# Antibody mutations against a UVR domain-containing protein

Target, a UVR domain-containing protein from Eubacteriales: MRAKEKEDIRKRISAINTARIASFSAGGLPVKNMDEEKGFAVGQIRVLHREMKEAIKKEDYEGAALIRNTIQVWAKKLGEN

Starting antibody Fv, with each chain numbered sequentially: VH: QVQLVQSGAEVKKPGSSVKVSCKASGGEFFLFIISWVRQAPGQGLEWMGWIFLLWDKTNYAQKFQGRVIITADESSNTAYMELNSLKSEDTAVYYCAKLQISRITPDVNFHDASFAIWGQGTMVTVSS VL: DIVLTQTPLSLPVSLGDQASISCRSSQSLLDSKGNNGLHWYLQKPGQSPKLLIYKASNRFSGVPDRFSGSGSGTDFTLKISRVEAEDLGVYFCSQGDGSGTFTFGAGTKLELK

Computed backbone of the complex, before any changes:
Amino acid sequence: MRAKEKEDIRKRISAINTARIASFSAGGLPVKNMDEEKGFAVGQIRVLHREMKEAIKKEDYEGAALIRNTIQVWAKKLGEN
Amino acid sequence: QVQLVQSGAEVKKPGSSVKVSCKASGGEFFLFIISWVRQAPGQGLEWMGWIFLLWDKTNYAQKFQGRVIITADESSNTAYMELNSLKSEDTAVYYCAKLQISRITPDVNFHDASFAIWGQGTMVTVSS
Amino acid sequence: DIVLTQTPLSLPVSLGDQASISCRSSQSLLDSKGNNGLHWYLQKPGQSPKLLIYKASNRFSGVPDRFSGSGSGTDFTLKISRVEAEDLGVYFCSQGDGSGTFTFGAGTKLELK
């Protein structure tokens, strides 16, 4: 599989994940309360942060930027820190 | 609750380097902004720099630019401050502190940021 | 560079006195949202600084209500309604700019007469 073809697949996967986040933000959550919602968001950010660092290590800067944008969506749910 | 525990006191010669550690417990370390502040004997507080772990971003006071390196190891929940080319005037207590911030997004307002949690301090003595 | 000027540099008191400490900024610390980015700390002898007041007037968790902060723009005041022995030490103000650089005042030493 060529590098351009792998990049195209990655972009499609990232778009699907972005759509999942948008649906999640619209209140389709299985969580019961605010503490569980914040805990879920922290978990998502932790995974995405790890993935962003791996993307940077592999010099996949476009992928890292997409992950960074996704982290910002979740980060807005946490508020004050 | 969030706590910051620093490495022990150090005695250094002029021209050497020191690396002070700051281990966090409680909270989510990868979301923190860890700042370093020093205090020379009998003097006031001097901000040195911070690291925002989530975004892998650092900021240094102009005075220390080129001599200070702030890093973190997320696997050990530990931040580090390395100060190079030590001089006798670098003799001070070095504190790490967690900033209290209004948000963790990249547009965080540092105008609102305060030094909410402090480590116990690390004395660094640079003997001539 | 934003300079914070604290007065007095030394404030002798008796226990039970009211104490008032001033911090003056070389530039306005009032942002467009109406928040004043001025914060107060106490450093007791041999201890780390501790946050007392953030954003000019908000008491940090666990801070007694005898501490209050006021002021806006360039002139800020920290008041202690009745000084207790545990309040003795050095008080600092701080500010942060929008780029994330910080400065402190030189400190005010609260000490017994």

All structures and changes in binding described here were computed, not observed in experiments.

## Round 1: heavy L99W and S102V

Both mutations lay in CDR-H3, where heavy Leu99 grazed target Asn81 and heavy Ser102 made a backbone-to-backbone hydrogen bond with target Glu80. Built from the starting design, the first reference, the variant was predicted to be the weaker binder. It could not be placed reliably on the target. Added bulk may have disturbed the loop, through either mutation.

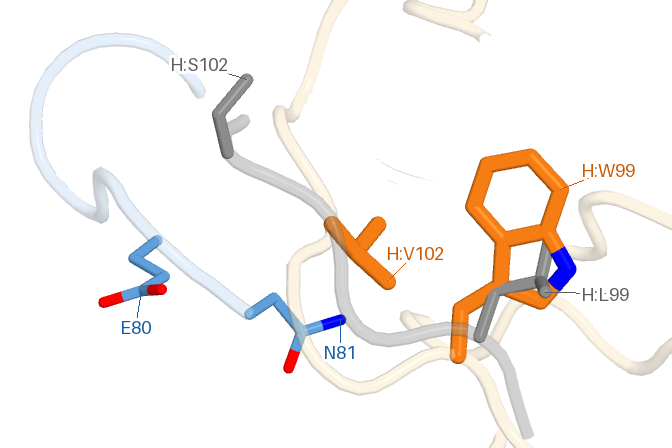
Heavy L99W and S102V, overlaid on the reference pose near target Glu80 and Asn81, with old side chains gray, new ones orange and target residues blue. Each close-up shows one of several predicted models, with close polar atoms joined by dashes; some don't hold up in repeat predictions, and the text doesn't count them.

## Round 2: heavy Q100R and I101V

Heavy Gln100 brushed target Glu80 and Asn81, while heavy Ile101 packed against Asn81 and hydrogen-bonded to it through the backbone. The predicted outcome against the reference was a gain. Arg100 formed a salt bridge with Glu80, and Val101 kept the backbone bond without the packing. The charge pairing was the likely benefit, although the mutations were not separated. Both entered the reference.

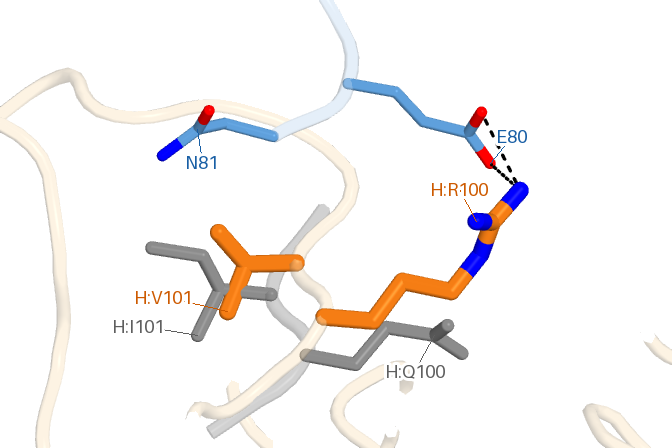
Heavy Q100R and I101V beside target Glu80 and Asn81.

## Round 3: heavy S102L and T105I

Heavy Ser102 held the backbone of target Glu80, and heavy Thr105 rested on target Ala75 and Lys76. With both mutations introduced, modelled binding was weakened. Leu102 preserved the backbone bond, but Ile105 retained only the Lys76 contact. Larger, greasier side chains may have fitted this partly polar stretch poorly.

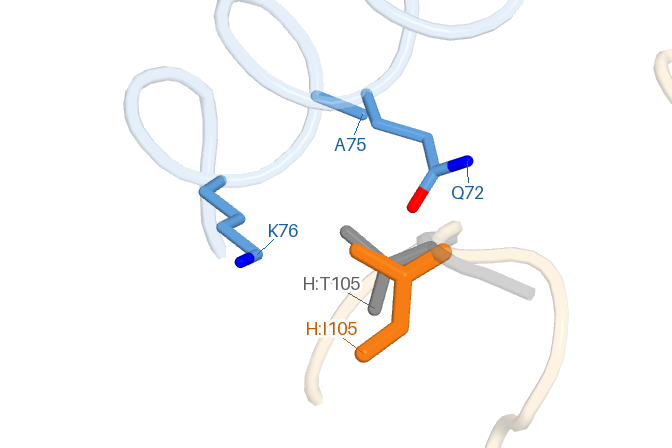
Heavy T105I near target Gln72, Ala75 and Lys76.

## Round 4: heavy L31R and I104V

In CDR-H1, heavy Leu31 packed against target Val42 and made a backbone hydrogen bond to target Asn81. Heavy Ile104 lay against target Ala75 and Asn81. When the pair was tried, predicted binding dropped sharply, and no dependable pose emerged. Putting a charge beside nonpolar Val42 seemed more disruptive than trimming a methyl group, but this round alone could not decide.

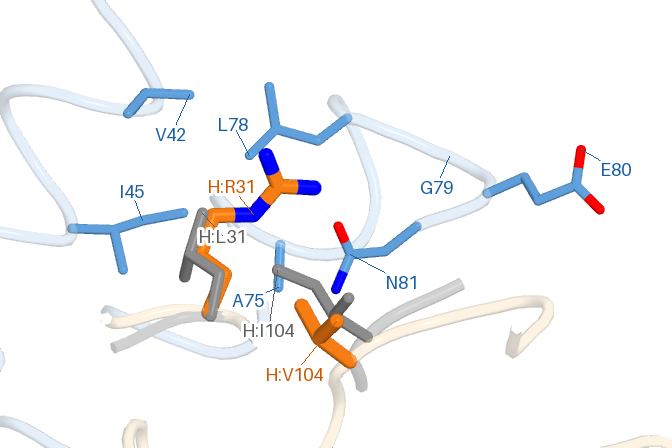
Heavy L31R and I104V with target residues including Val42, Ala75 and Asn81.

## Round 5: heavy I104V

This round shortened only heavy Ile104, the CDR-H3 neighbor of target Ala75 and Asn81. The variant was computed to be neither stronger nor weaker than the reference, which stayed unchanged. Val104 kept those contacts and also met target Leu78. Either branched hydrophobic residue apparently served, pointing to L31R as the main problem in round 4.

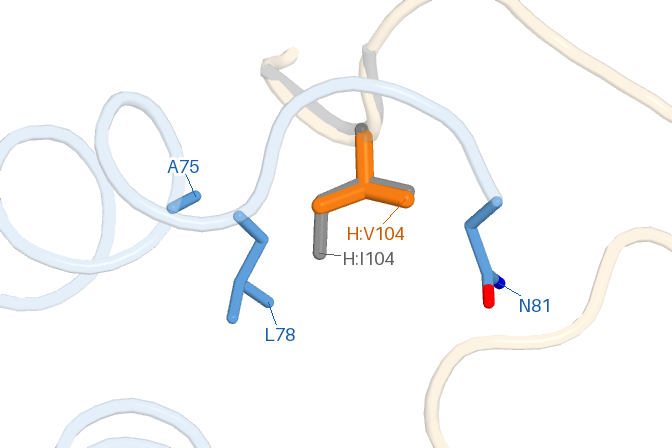
Heavy I104V beside target Ala75, Leu78 and Asn81.

## Round 6: heavy L54A

Heavy Leu54, in CDR-H2, nestled against the target's helical residues Ile45, His49 and Ile71. The predicted result of changing it to alanine was a large loss, with no trustworthy pose. Alanine's methyl group probably could not fill this largely hydrophobic site. Because the mutation stood alone, it marked Leu54 as a likely anchor.

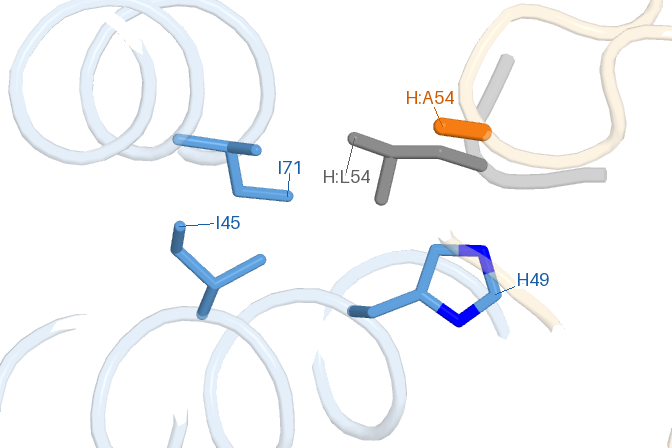
Heavy L54A facing target Ile45, His49 and Ile71.

## Round 7: heavy L54W and K98S

Tryptophan replaced heavy Leu54 against target Ile45, His49 and Ile71, and serine replaced heavy Lys98, which grazed target Asn81 from the base of CDR-H3. In the prediction, binding was greatly weakened and the placement became uncertain. The indole ring might have overfilled the leucine's site, but K98S could equally have been responsible.

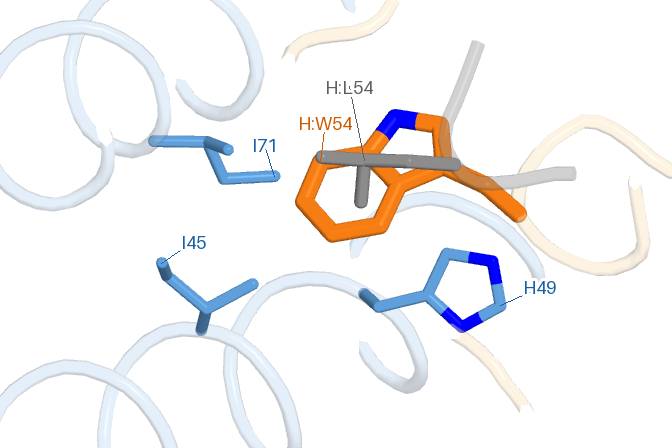
Heavy L54W facing target Ile45, His49 and Ile71.

## Round 8: heavy L31D and L99V

Heavy Leu31 linked target Val42 and Asn81, whereas heavy Leu99 only skimmed Asn81. With these mutations, modelled binding fell steeply, and the complex had no reliable arrangement. Charges of both signs at heavy position 31 had now accompanied large losses, suggesting a need for nonpolar packing there, although L99V may have contributed.

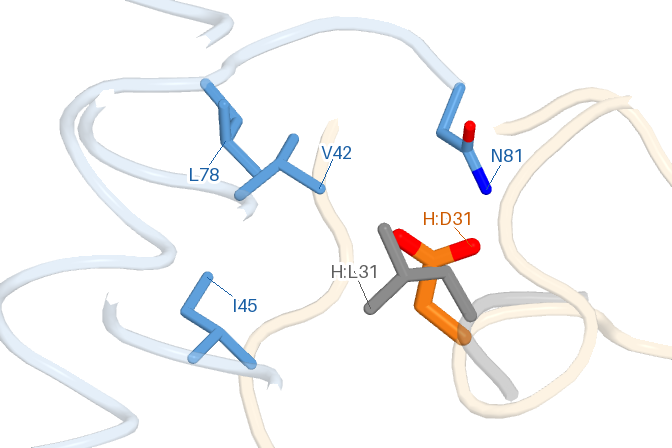
Heavy L31D, overlaid on the reference pose near target Val42, Ile45, Leu78 and Asn81.

## Round 9: heavy R103Q and F110W

Within CDR-H3, heavy Arg103 lightly touched target Gly79, and heavy Phe110 had no persistent target contact. The variant was predicted to be the stronger binder and became the reference. Gln103 brushed target Gly79 and Glu80, while Trp110 still made no lasting contact. These contacts did not explain the gain, and neither mutation could be credited individually.

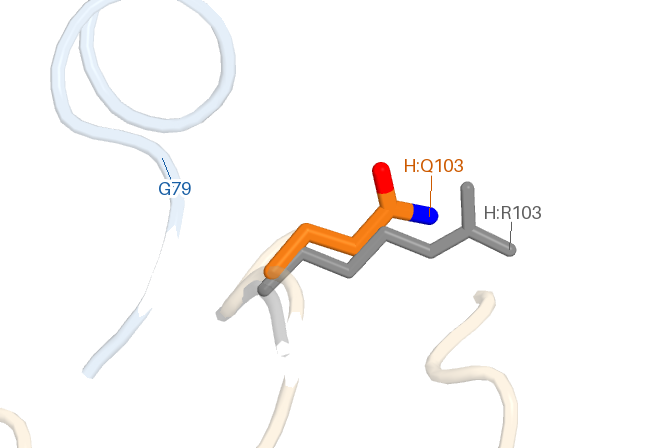
Heavy R103Q near target Gly79.

## Round 10: heavy F30W and T105D

Heavy Phe30, in CDR-H1, covered target Ile45, Arg46 and His49, and heavy Thr105 sat against target Ala75 and Lys76. Relative to the reference, the computed outcome was a large loss. Trp30 kept the same partners, but Asp105 left its own for target Gln72. As in round 3, replacing Thr105 removed the Ala75 contact, which may have mattered, though strain from the larger ring remained possible.

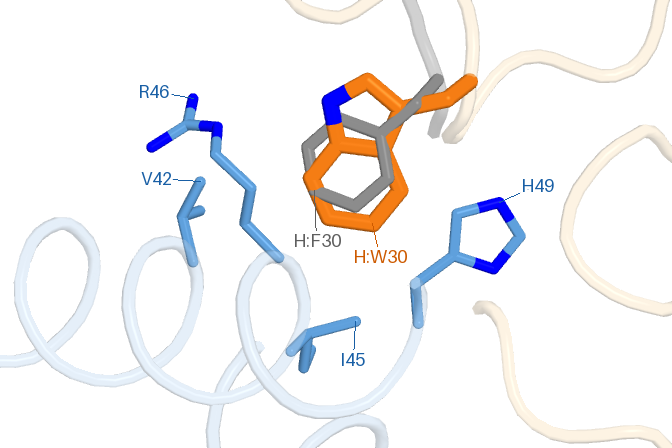
Heavy F30W against target Val42, Ile45, Arg46 and His49.

## Round 11: heavy E28D and Q103E

Heavy Glu28, in CDR-H1, packed against target Val42 and formed a salt bridge with target Arg46. Heavy Gln103 skimmed target Gly79 and Glu80. Introducing the mutations left predicted binding essentially unchanged, and neither was adopted. Asp28 preserved both interactions, so the shorter acid apparently sufficed. Glu103 made only glancing contact with target Lys76 and Gly79.

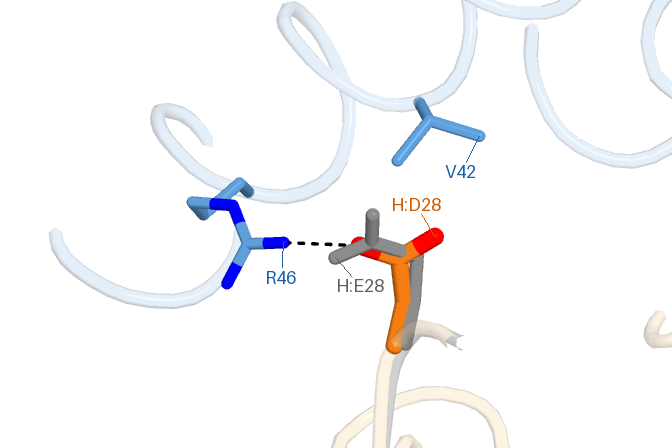
Heavy E28D beside target Val42 and Arg46.

## Round 12: heavy K98S

Heavy Lys98, with its marginal contact to target Asn81, was now mutated alone. Computed binding dropped sharply. Ser98 had no stable target contact, the pose shifted, and heavy Leu31, Val101 and Ile104 all lost their hold on Asn81. The lysine may have supported the loop's shape or offered favorable charge near the target's acidic end. This loss also meant that round 7 could not be blamed specifically on L54W.

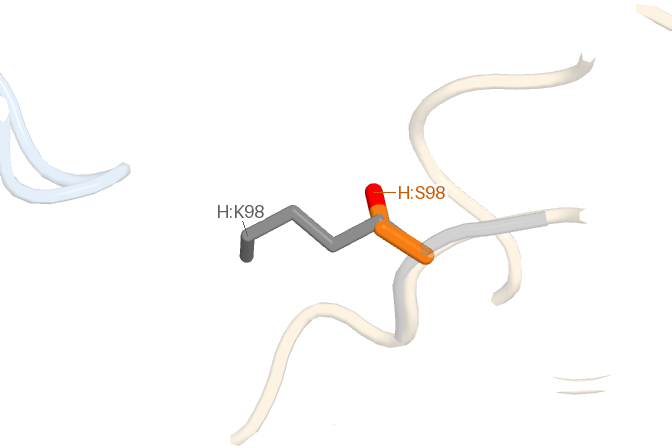
Heavy K98S, with the reference overlaid on the variant's pose and no target residue close enough to draw.

## Round 13: heavy F32L and W55S

Heavy Phe32, in CDR-H1, grazed target Asn81, while heavy Trp55, in CDR-H2, spread across target Arg68, Ile71 and Gln72. The variant was predicted to be much the weaker binder. Leu32 lost contact, and Ser55 only brushed Arg68.

Elsewhere, heavy Leu31 lost its bond to target Asn81, heavy Leu54 left target Ile45, and heavy Leu53 replaced heavy Glu74 in hydrogen-bonding to target His49. Extra CDR-H3 packing on target Ile71 and Leu78 did not compensate. Removing the broad indole surface was a plausible cause, though F32L was not excluded.

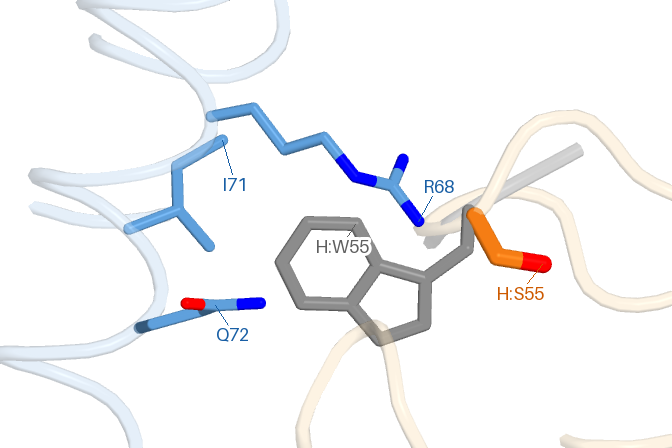
Heavy W55S near target Arg68, Ile71 and Gln72.

## Round 14: heavy R100M and V101P

Heavy Arg100 paired with target Glu80, and heavy Val101 bonded to the backbone of target Asn81. The modelled outcome was a large loss. Neither new residue held the target, and heavy Leu31, Ser102 and Ile104 also lost interactions with Glu80 or Asn81. Methionine lacks the charge, and proline restricts the backbone and has no amide hydrogen to donate, so both probably helped undo this network.

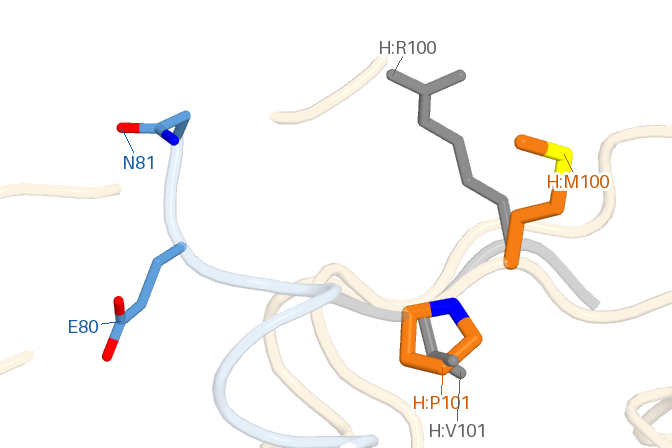
Heavy R100M and V101P near target Glu80 and Asn81.

## Round 15: heavy R100W

Here only heavy Arg100, the salt-bridge partner of target Glu80, was replaced. Predicted binding was weakened. Trp100 packed against target Glu80 and Asn81, but aromatic contact apparently could not replace the charge pairing. This supported an important role for the arginine in round 2.

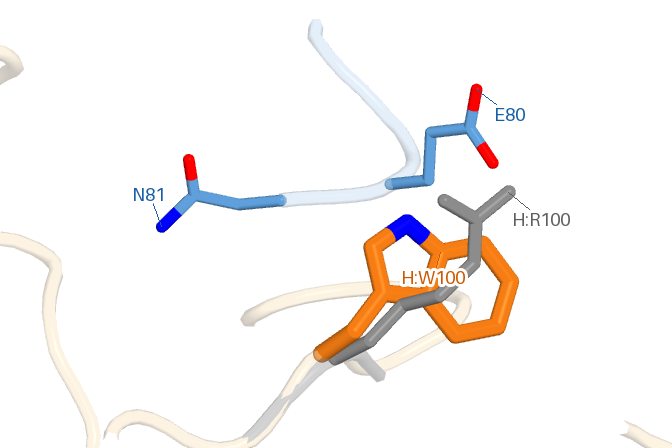
Heavy R100W beside target Glu80 and Asn81.

## Round 16: heavy W55V and V101N

Heavy Trp55 lay across target Arg68, Ile71 and Gln72, and heavy Val101 held target Asn81 through its backbone. With this pair, binding fell in the prediction. Asn101 kept the backbone bond, but Val55 packed only against Arg68.

Heavy Leu31 stopped packing on target Val42, as did heavy Leu54 on target Ile45 and His49. New hydrogen bonds to target His49 and Ala75 and packing on Leu78 were not enough. As in round 13, shrinking heavy residue 55 may have loosened the neighboring hydrophobic contacts, although it was never tested alone.

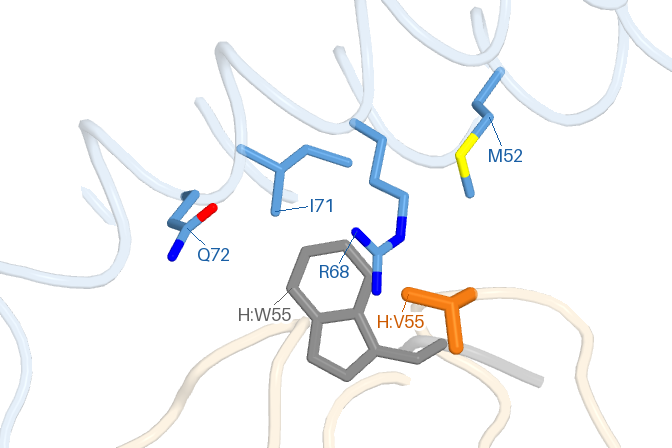
Heavy W55V near target Met52, Arg68, Ile71 and Gln72.

## Round 17: heavy I104F and H111S

Heavy Ile104 packed against target Ala75 and Asn81, while heavy His111, further along CDR-H3, had no lasting target contact. The variant was computed to be a far weaker binder. Phe104 exchanged Ala75 for target Leu78, and Ser111 remained out of contact. Light Lys55 gained a salt bridge with target Glu80, but heavy Leu31 and Ser102 lost their backbone bonds to the target's tail. Since valine had been tolerated, the ring may have been too bulky, or H111S may have altered the loop.

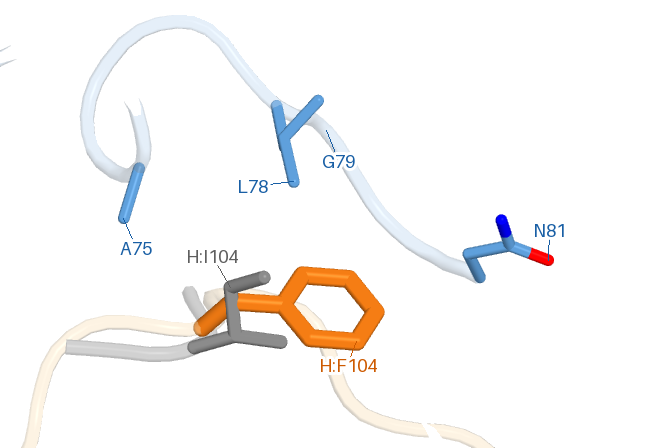
Heavy I104F among target Ala75, Leu78, Gly79 and Asn81.

## Round 18: heavy P106E

Heavy Pro106, in CDR-H3, rested against target Gln72. Against the reference, the predicted outcome was a gain. Glu106 formed a salt bridge with target Arg68 and hydrogen-bonded to Gln72 through both backbone and side chain, while heavy Ile104 added packing on target Leu78. Glutamate probably suited this polar patch because it offered a carboxylate and a backbone amide hydrogen, which proline lacks. The mutation was kept.

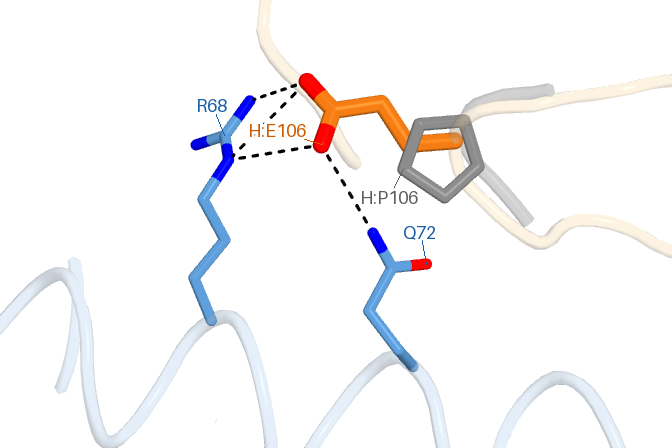
Heavy P106E beside target Arg68 and Gln72.

## What the predictions favored

The best design carried heavy Q100R, I101V, R103Q, P106E and F110W. It was predicted to bind far better than the starting design, with moderate confidence in its modelled interface.

Final sequence: VH: QVQLVQSGAEVKKPGSSVKVSCKASGGEFFLFIISWVRQAPGQGLEWMGWIFLLWDKTNYAQKFQGRVIITADESSNTAYMELNSLKSEDTAVYYCAKLRVSQITEDVNWHDASFAIWGQGTMVTVSS VL: DIVLTQTPLSLPVSLGDQASISCRSSQSLLDSKGNNGLHWYLQKPGQSPKLLIYKASNRFSGVPDRFSGSGSGTDFTLKISRVEAEDLGVYFCSQGDGSGTFTFGAGTKLELK

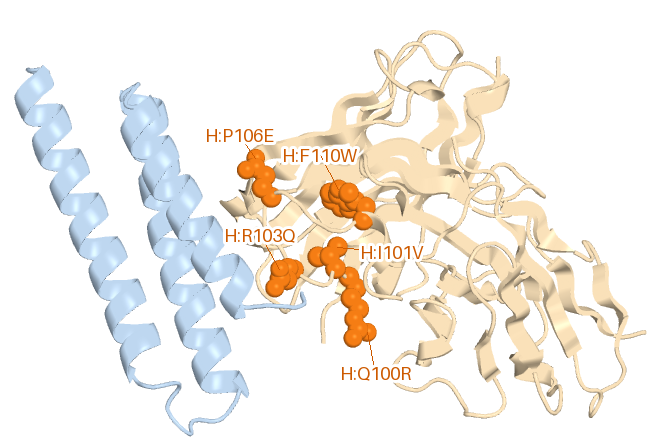
The final complex, with the target pale blue, the antibody pale orange and side chains that differ from the start shown as orange spheres.

The heavy chain carried the interface. Against the target's helices, the predictions favored well-fitted hydrophobic side chains: Leu54 on target Ile45, His49 and Ile71, Leu31 on target Val42, and isoleucine or valine at heavy position 104 on target Ala75 and Leu78. Heavy Phe30, Trp55 and Thr105 also appeared worth keeping, though each was changed only alongside another mutation.

Around this packing, the predictions favored complementary charges: heavy Arg100 for target Glu80, heavy Glu106 for target Arg68, and either acid at heavy position 28 for target Arg46. Heavy Glu74, in the framework, paired with target Lys53 but was never varied. The target's Glu80 and Asn81 were also held by backbone hydrogen bonds from heavy residues 31, 101 and 102, an arrangement that seemed to depend on heavy Lys98.

In the heavy chain, the predictions argued most directly against alanine at 54, serine at 98 and loss of the positive charge at 100. Less directly, they disfavored a charge at 31, a small residue at 55, proline at 101, larger hydrophobic residues at 102 and an aromatic ring at 104.